Client: My target is a DUF3846 domain-containing protein from Eubacteriales. The site spans several strands and neighbouring helices and loops.

Target sequence: MNNNMMTVLLVQPGKYPVEITMEDTLQELQKQVGGTIEIVYPWPDRSVGLVCHDEGKLLGLPLNRALPEIGDAIAGNFLLCGLCDTEDGGSLCSLPPDQMAYMKQHFREPHFFIESAEGVGYFRVTPKVYDNLMGKPKKKPSREQGER

Starting nanobody: QVQLQESGGGLVQAGGSLRLSCAASGGINPDWIMGWFRQAPGKEREFVAASYGITGETYYADSVRGRFTISRDNAKNTVYLEMNSLKPEDTAVYYCAAMKYSKKGGNFFLKVLFWGQGTQVTVSS

A model of the two together, with the target as the first chain:
Amino acid sequence: MNNNMMTVLLVQPGKYPVEITMEDTLQELQKQVGGTIEIVYPWPDRSVGLVCHDEGKLLGLPLNRALPEIGDAIAGNFLLCGLCDTEDGGSLCSLPPDQMAYMKQHFREPHFFIESAEGVGYFRVTPKVYDNLMGKPKKKPSREQGER
Amino acid sequence: QVQLQESGGGLVQAGGSLRLSCAASGGINPDWIMGWFRQAPGKEREFVAASYGITGETYYADSVRGRFTISRDNAKNTVYLEMNSLKPEDTAVYYCAAMKYSKKGGNFFLKVLFWGQGTQVTVSS
């Protein structure tokens, strides 16, 4: 019996979003985001909760997606969950199919972040381009220590 | 002190072609990633294409892949964007940018060193 299972959208740095099924427990939420969680509500009219790490940027987790809706960016993995009413108040639940389809498209392309005098921005890339940019920092070859 | 100056914008019919140029007054460092961004009215500035001088690698947004080609002429300190099969949705101000890798907190970013002033491209149906 699969009590308390929910189907949600997982968004990871440099990857296309994926639909996953998980238990709706705090422990499983923390496992997916890699630590203590925070829930934000960037789209007040969609009944969608965004579950992310509450200190992801301070811990140096990779920047994932910009969220212009809240003027911020999310570091590390995040989940998009539905919001459901229960007898005890609201809770996280499965992302409805129409929201699942919308959010898959909305977050489809990874973001690669840029910094300028005008602030921090981003551009959309494929996972292949993201991996190339992240895996090739383009530093000059180091000189061998001790040659001189 | 480097200044980037775009040229080659204008009005073109759908299906047509344009070539944008970006001249760098102080030269182009091979370590730089030279790129093109665009901004349509009411939209965010978006990535179009980039070229890394050291490796020669090029990167494109999916919306332009196969239609646009970025290239560099280091002898002329100029970066080009050849735009083919243009569509009305390509209408925007196109900006040249010089960028470098930067590292913060274990993450690599592109840091924009210089922006150009922009050149208008208008694609009519």

Consultant: The structures and binding effects here are computed, not measured, and may be mistaken. Numbering is sequential along each chain, without an antibody scheme. Residues are the binder's unless labelled as the target's.

Client: Does Y101D with F109M, in CDR3, favour or disfavour binding?

Consultant: Neither, by prediction, so the start remains the running best. Y101 lies against target L133, P137 and K138, whereas aspartate only grazes target K136. Methionine loosens the packing of F109 on target L63 and F113.

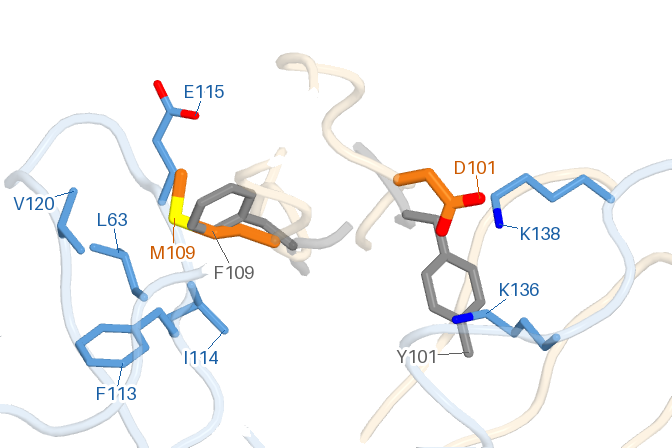
F109M and Y101D, old side chains gray and new orange, with target residues including L63, F113 and K136 in blue. Here and below, any dashes link polar atoms that lie close in one sampled model; the text follows the consensus of the predictions, so the two can differ.

Client: Are E57V, Y101L and N107G a help or a hindrance?

Consultant: A predicted hindrance. They remove a salt bridge to target K136, an aromatic ring by target L133 and a hydrogen bond to target L61's backbone. No reliable pose shows what replaces them.

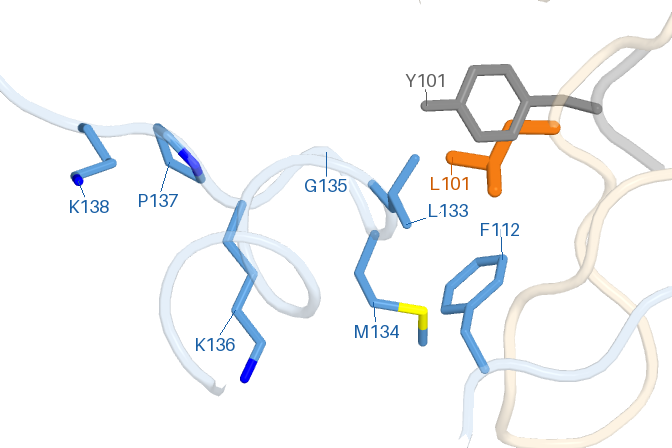
Y101L near target F112, L133 and P137.

Client: Do E57A and N107T give the target a stronger partner?

Consultant: No, a weaker one is predicted, again with an uncertain pose. Losing the same polar links to target K136 and L61 may be responsible.

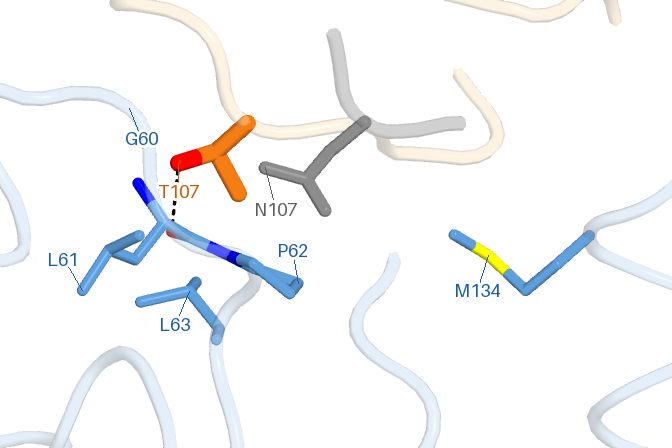
N107T near target L61, P62 and L63.

Client: Is the I54L, F108I, L113E variant an improvement?

Consultant: Yes, a predicted improvement, and it becomes the running best. The pose shifts, and position 108 trades target P137 for target M134, a plausible hydrophobic partner for isoleucine. Positions 54 and 113 make no steady contact, but no swap can be credited alone.

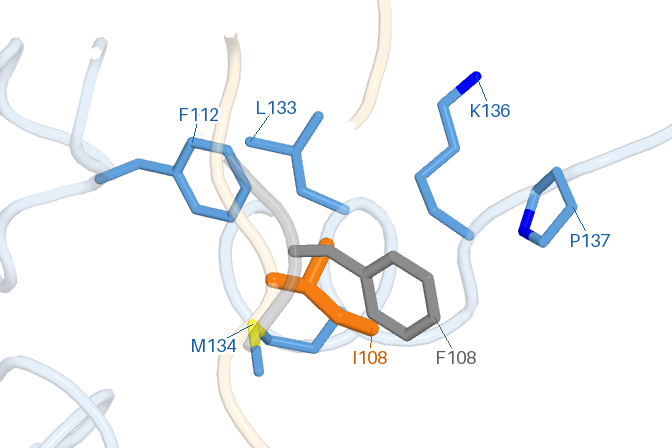
F108I near target M134 and P137.

Client: Does K104G with N107W favour binding?

Consultant: It strongly disfavours predicted binding, leaving no dependable pose. Glycine cannot keep the salt bridge to target E115, and tryptophan may be too bulky where asparagine meets target P62 and L63.

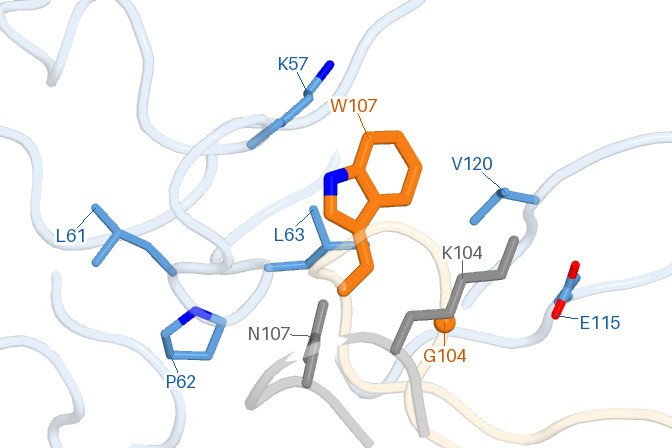
N107W and K104G near target P62, L63 and E115.

Client: What is your verdict on Y101L with F109M?

Consultant: A large predicted help, and both carry forward. In a shifted pose, leucine keeps target L133 and exchanges target K136 for F112. Methionine adds target L63 and I114 to F113 and E115. Non-aromatic chains may fit these hydrophobic surfaces better, although both swaps appear earlier without benefit, so context seems to matter.

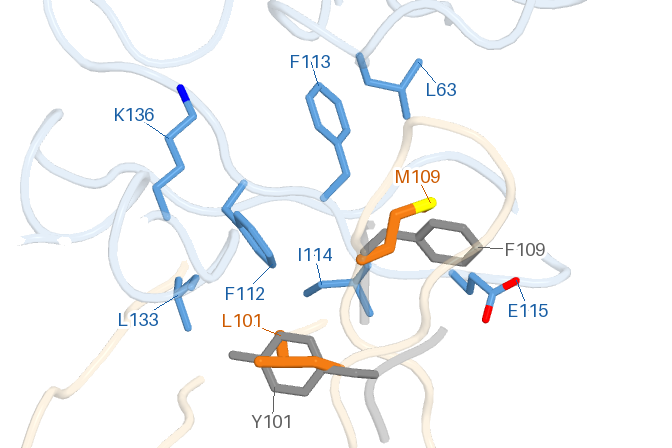
F109M and Y101L near target L63, F112, F113 and L133.

Client: Do E57A and I108T make a stronger partner?

Consultant: No, a far weaker one by prediction. In CDR2, alanine loses glutamate's packing on target V129 and hydrogen bond to target N132. Threonine still meets target M134, so suspicion leans toward E57A.

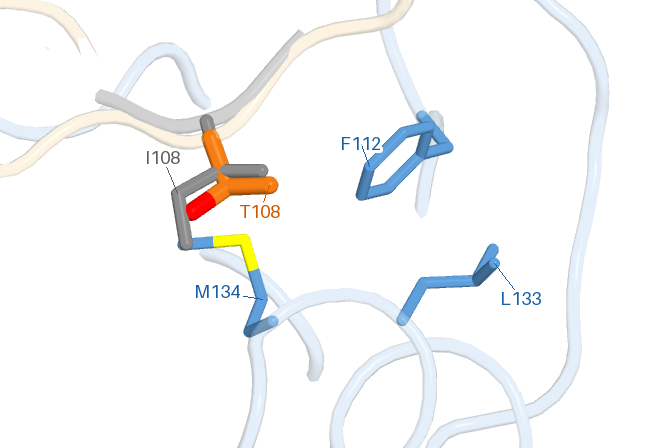
I108T near target F112, L133 and M134.

Client: Does Y52M with L101I improve binding?

Consultant: No, a computed regression. Position 52 keeps target L133, but I101 loses target F112 and only brushes L133. Branching nearer the backbone may suit this surface less well.

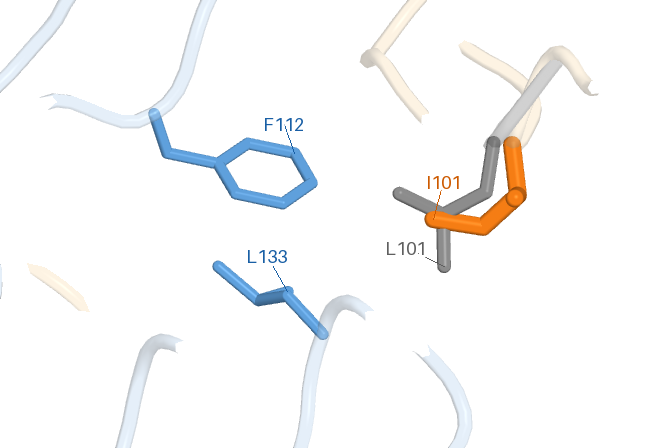
L101I near target F112 and L133.

Client: Comment on whether E57I, N107I and M109Y favour binding.

Consultant: They are expected to disfavour it greatly, and the pose is unresolved. The isoleucines cannot reproduce side-chain hydrogen bonds to target N132, L61 and L63, while tyrosine may crowd methionine's place by target F113.

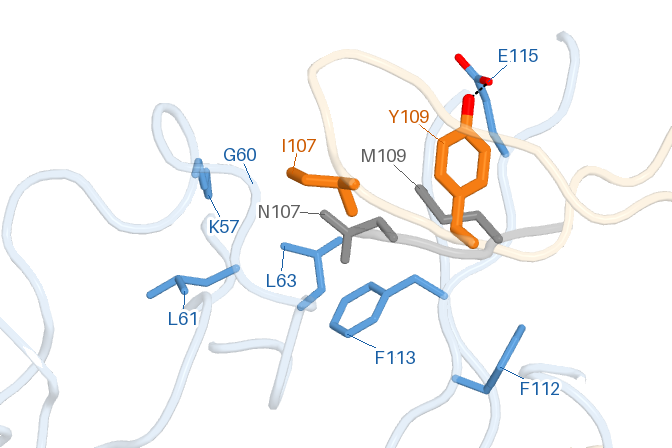
M109Y and N107I near target L61, L63 and F113.

Client: L101M with L110N: help, hindrance or neither?

Consultant: A large predicted hindrance, with no trustworthy pose. L110 rests against target F112, I114 and F123 while its backbone pairs with target F113 and E115. Polar asparagine probably suits that hydrophobic patch poorly, though L101M may contribute.

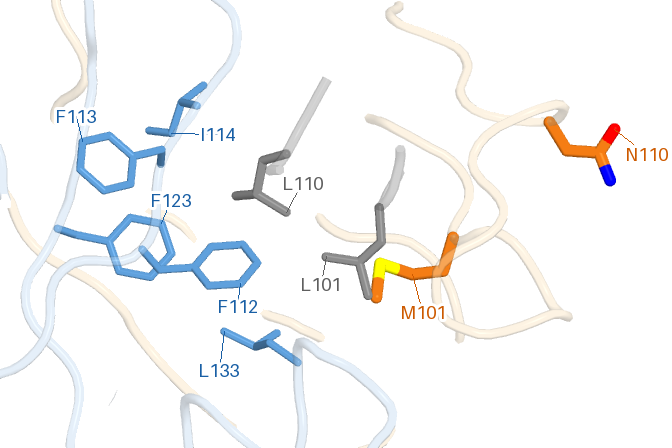
L110N and L101M, laid onto the earlier design's pose, near target F112, I114 and F123.

Client: Would N107T with I108T be a stronger partner?

Consultant: No, an equivalent one in the predictions. Position 107 loses its hydrogen bonds to the backbone of target L61 and L63, while T108 keeps target M134 and adds F112. Those bonds appear dispensable here.

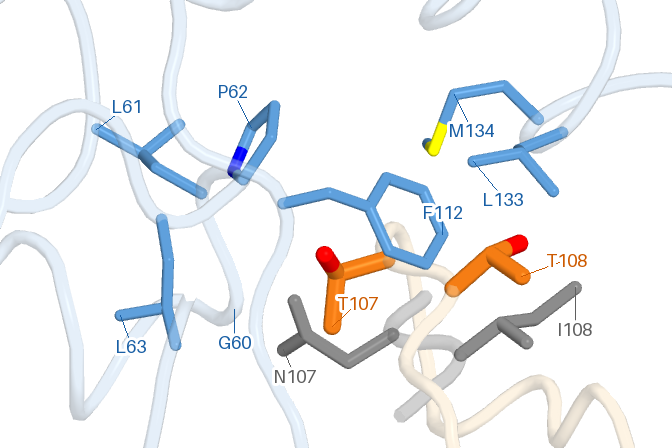
N107T and I108T near target L61, L63, F112 and M134.

Client: Do Y52R, M109L and L110F represent an improvement?

Consultant: No; modelled binding is neither better nor worse. R52 keeps target L133, and L109 loses target L63 and I114. F110 preserves leucine's contacts and adds target L133, suggesting room for a larger hydrophobic group.

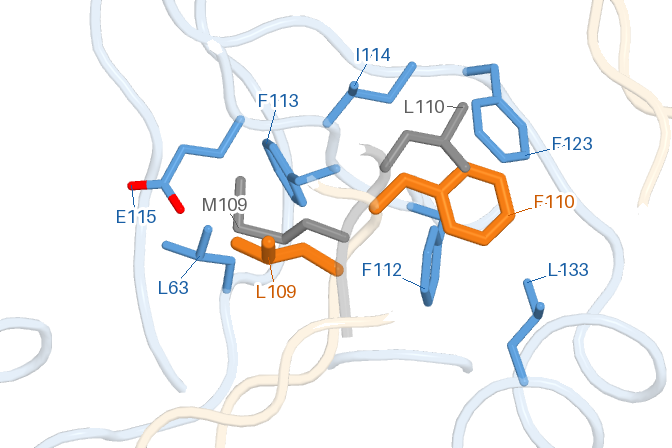
L110F and M109L near target F112, F113, I114 and F123.

Client: Does Y52D with K103D favour or disfavour binding?

Consultant: It favours predicted binding and becomes the running best. Position 52 exchanges packing on target L133 for a salt bridge with target K136. Position 103, previously without steady contact, meets target K138 and forms a backbone hydrogen bond with target K139. Acids plausibly complement this lysine-rich loop.

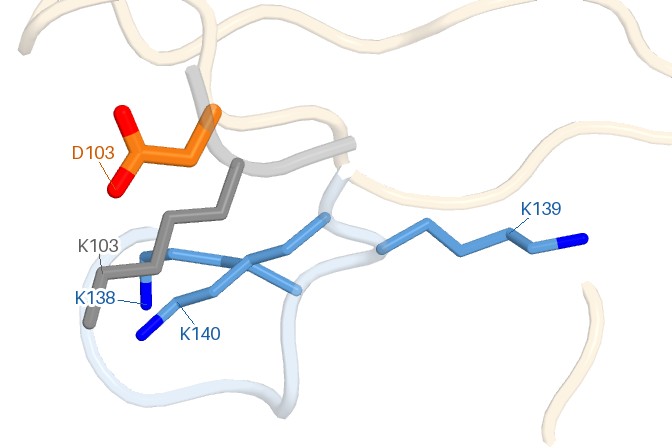
K103D near target K138, K139 and K140.

Client: What is the verdict on I33R with D103I?

Consultant: A large hindrance, as computed. In CDR1, position 33 only skims the target either way. Isoleucine loses target K138 and K139, the pose shifts, and the D52 salt bridge disappears. Adding positive charge and removing negative charge may both discourage that loop's approach.

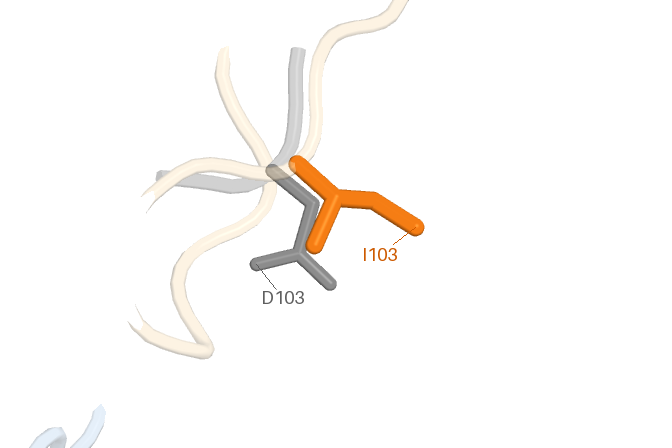
D103I, with the old binder laid onto the new pose and no target residue close enough to draw.

Client: Do G106P, I108T and M109F give a stronger partner?

Consultant: No, a weaker one is expected. Proline sits more closely against target G60, and positions 108 and 109 keep their partners, so the contacts do not explain the decline.

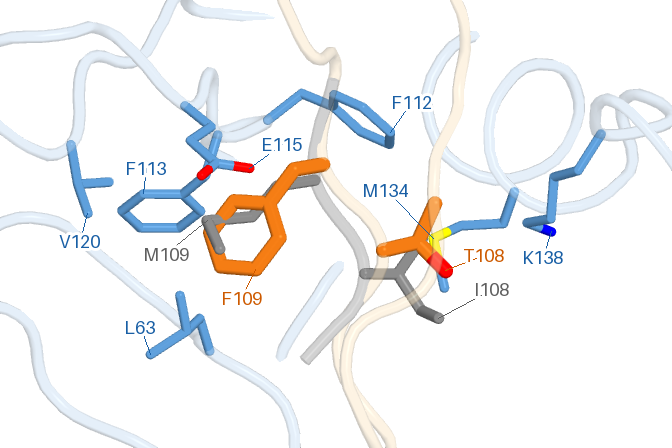
M109F and I108T near target L63, F113, M134 and K138.

Client: Is Y59F with K104N an improvement?

Consultant: No; predicted binding is about level. F59 retains target F123, V125 and L133 and adds V129, while N104 loses the salt bridge to target E115. Neither the hydroxyl nor that bridge seems essential, though the effects could cancel.

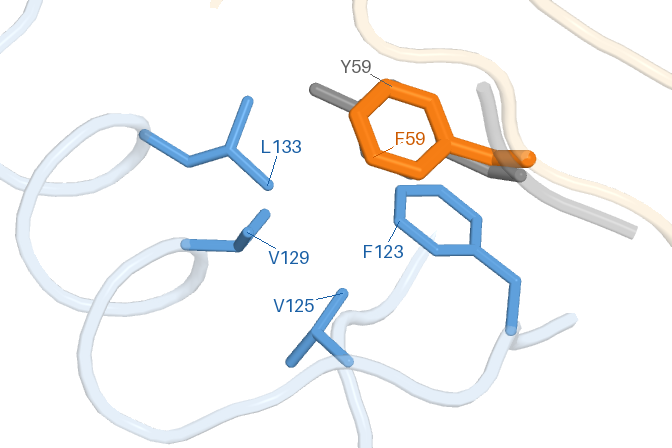
Y59F near target F123, V125, V129 and L133.

Client: Do D52E, M109I and K111L favour binding?

Consultant: They disfavour it, by prediction. E52 keeps the bridge to target K136, and L111 still touches target E115. I109 loses target L63 and V120, perhaps because it lacks methionine's reach.

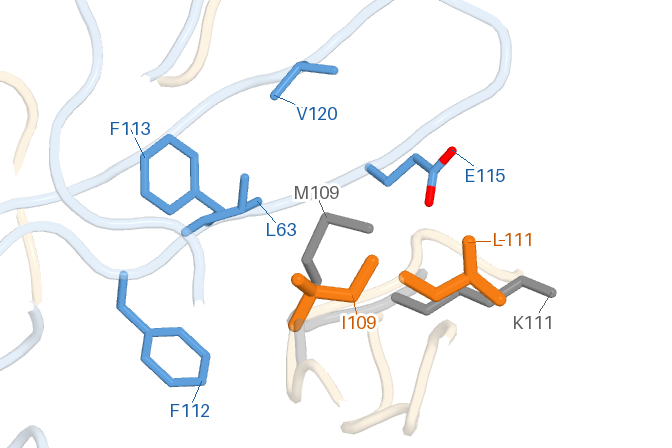
M109I and K111L near target L63, E115 and V120.

Client: Do L101W, N107Q and I108W help or hinder?

Consultant: They greatly hinder modelled binding. Q107 keeps the hydrogen bond to target L61, but W101 loses target K136 and K139, and W108 loses target M134. The pose shifts, possibly to accommodate the bulky rings.

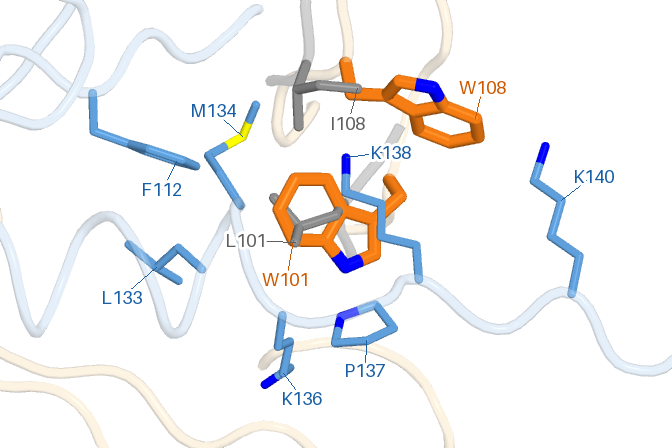
L101W and I108W near target F112, L133, M134 and K138.

Client: Which design is best overall?

Consultant: The one carrying Y52D, I54L, Y101L, K103D, F108I, F109M and L113E. It is predicted to bind far better than the start, with a confidently modelled interface.

Final sequence: QVQLQESGGGLVQAGGSLRLSCAASGGINPDWIMGWFRQAPGKEREFVAASDGLTGETYYADSVRGRFTISRDNAKNTVYLEMNSLKPEDTAVYYCAAMKLSDKGGNIMLKVEFWGQGTQVTVSS

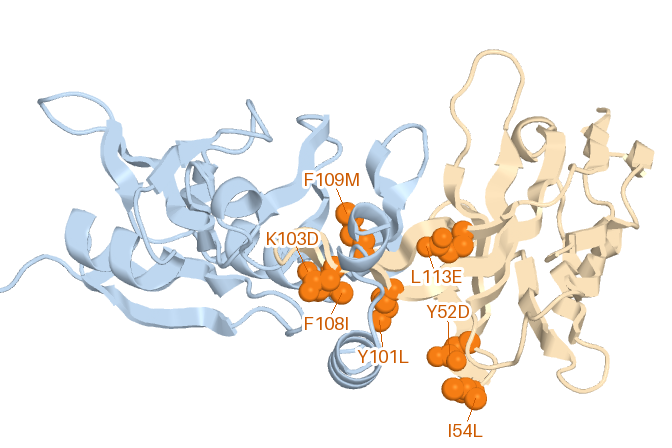
The final complex, target pale blue and binder pale orange, with side chains that differ from the start as orange spheres.

Client: What does this target want from a binder?

Consultant: The predictions favour a hydrophobic CDR3 core paired with the target's strand. Position 110 suits leucine, or phenylalanine, against target F112, I114 and F123. Methionine at 109 reaches target L63 and V120, leucine at 101 covers target F112, and isoleucine at 108 meets target M134. An aromatic ring at 59 lies over target F123 and V125.

Around that core, they favour aspartates at 52 and 103 facing the target's lysine-rich loop, glutamate at 57 near target V129, and a small polar residue at 107 beside target L61.

They discourage a polar residue at 110, tryptophans at 101, 107 and 108, isoleucine at 101 or 109, and removing the acids at 57 or 103. Because the swaps come in groups, each single-position preference remains an inference.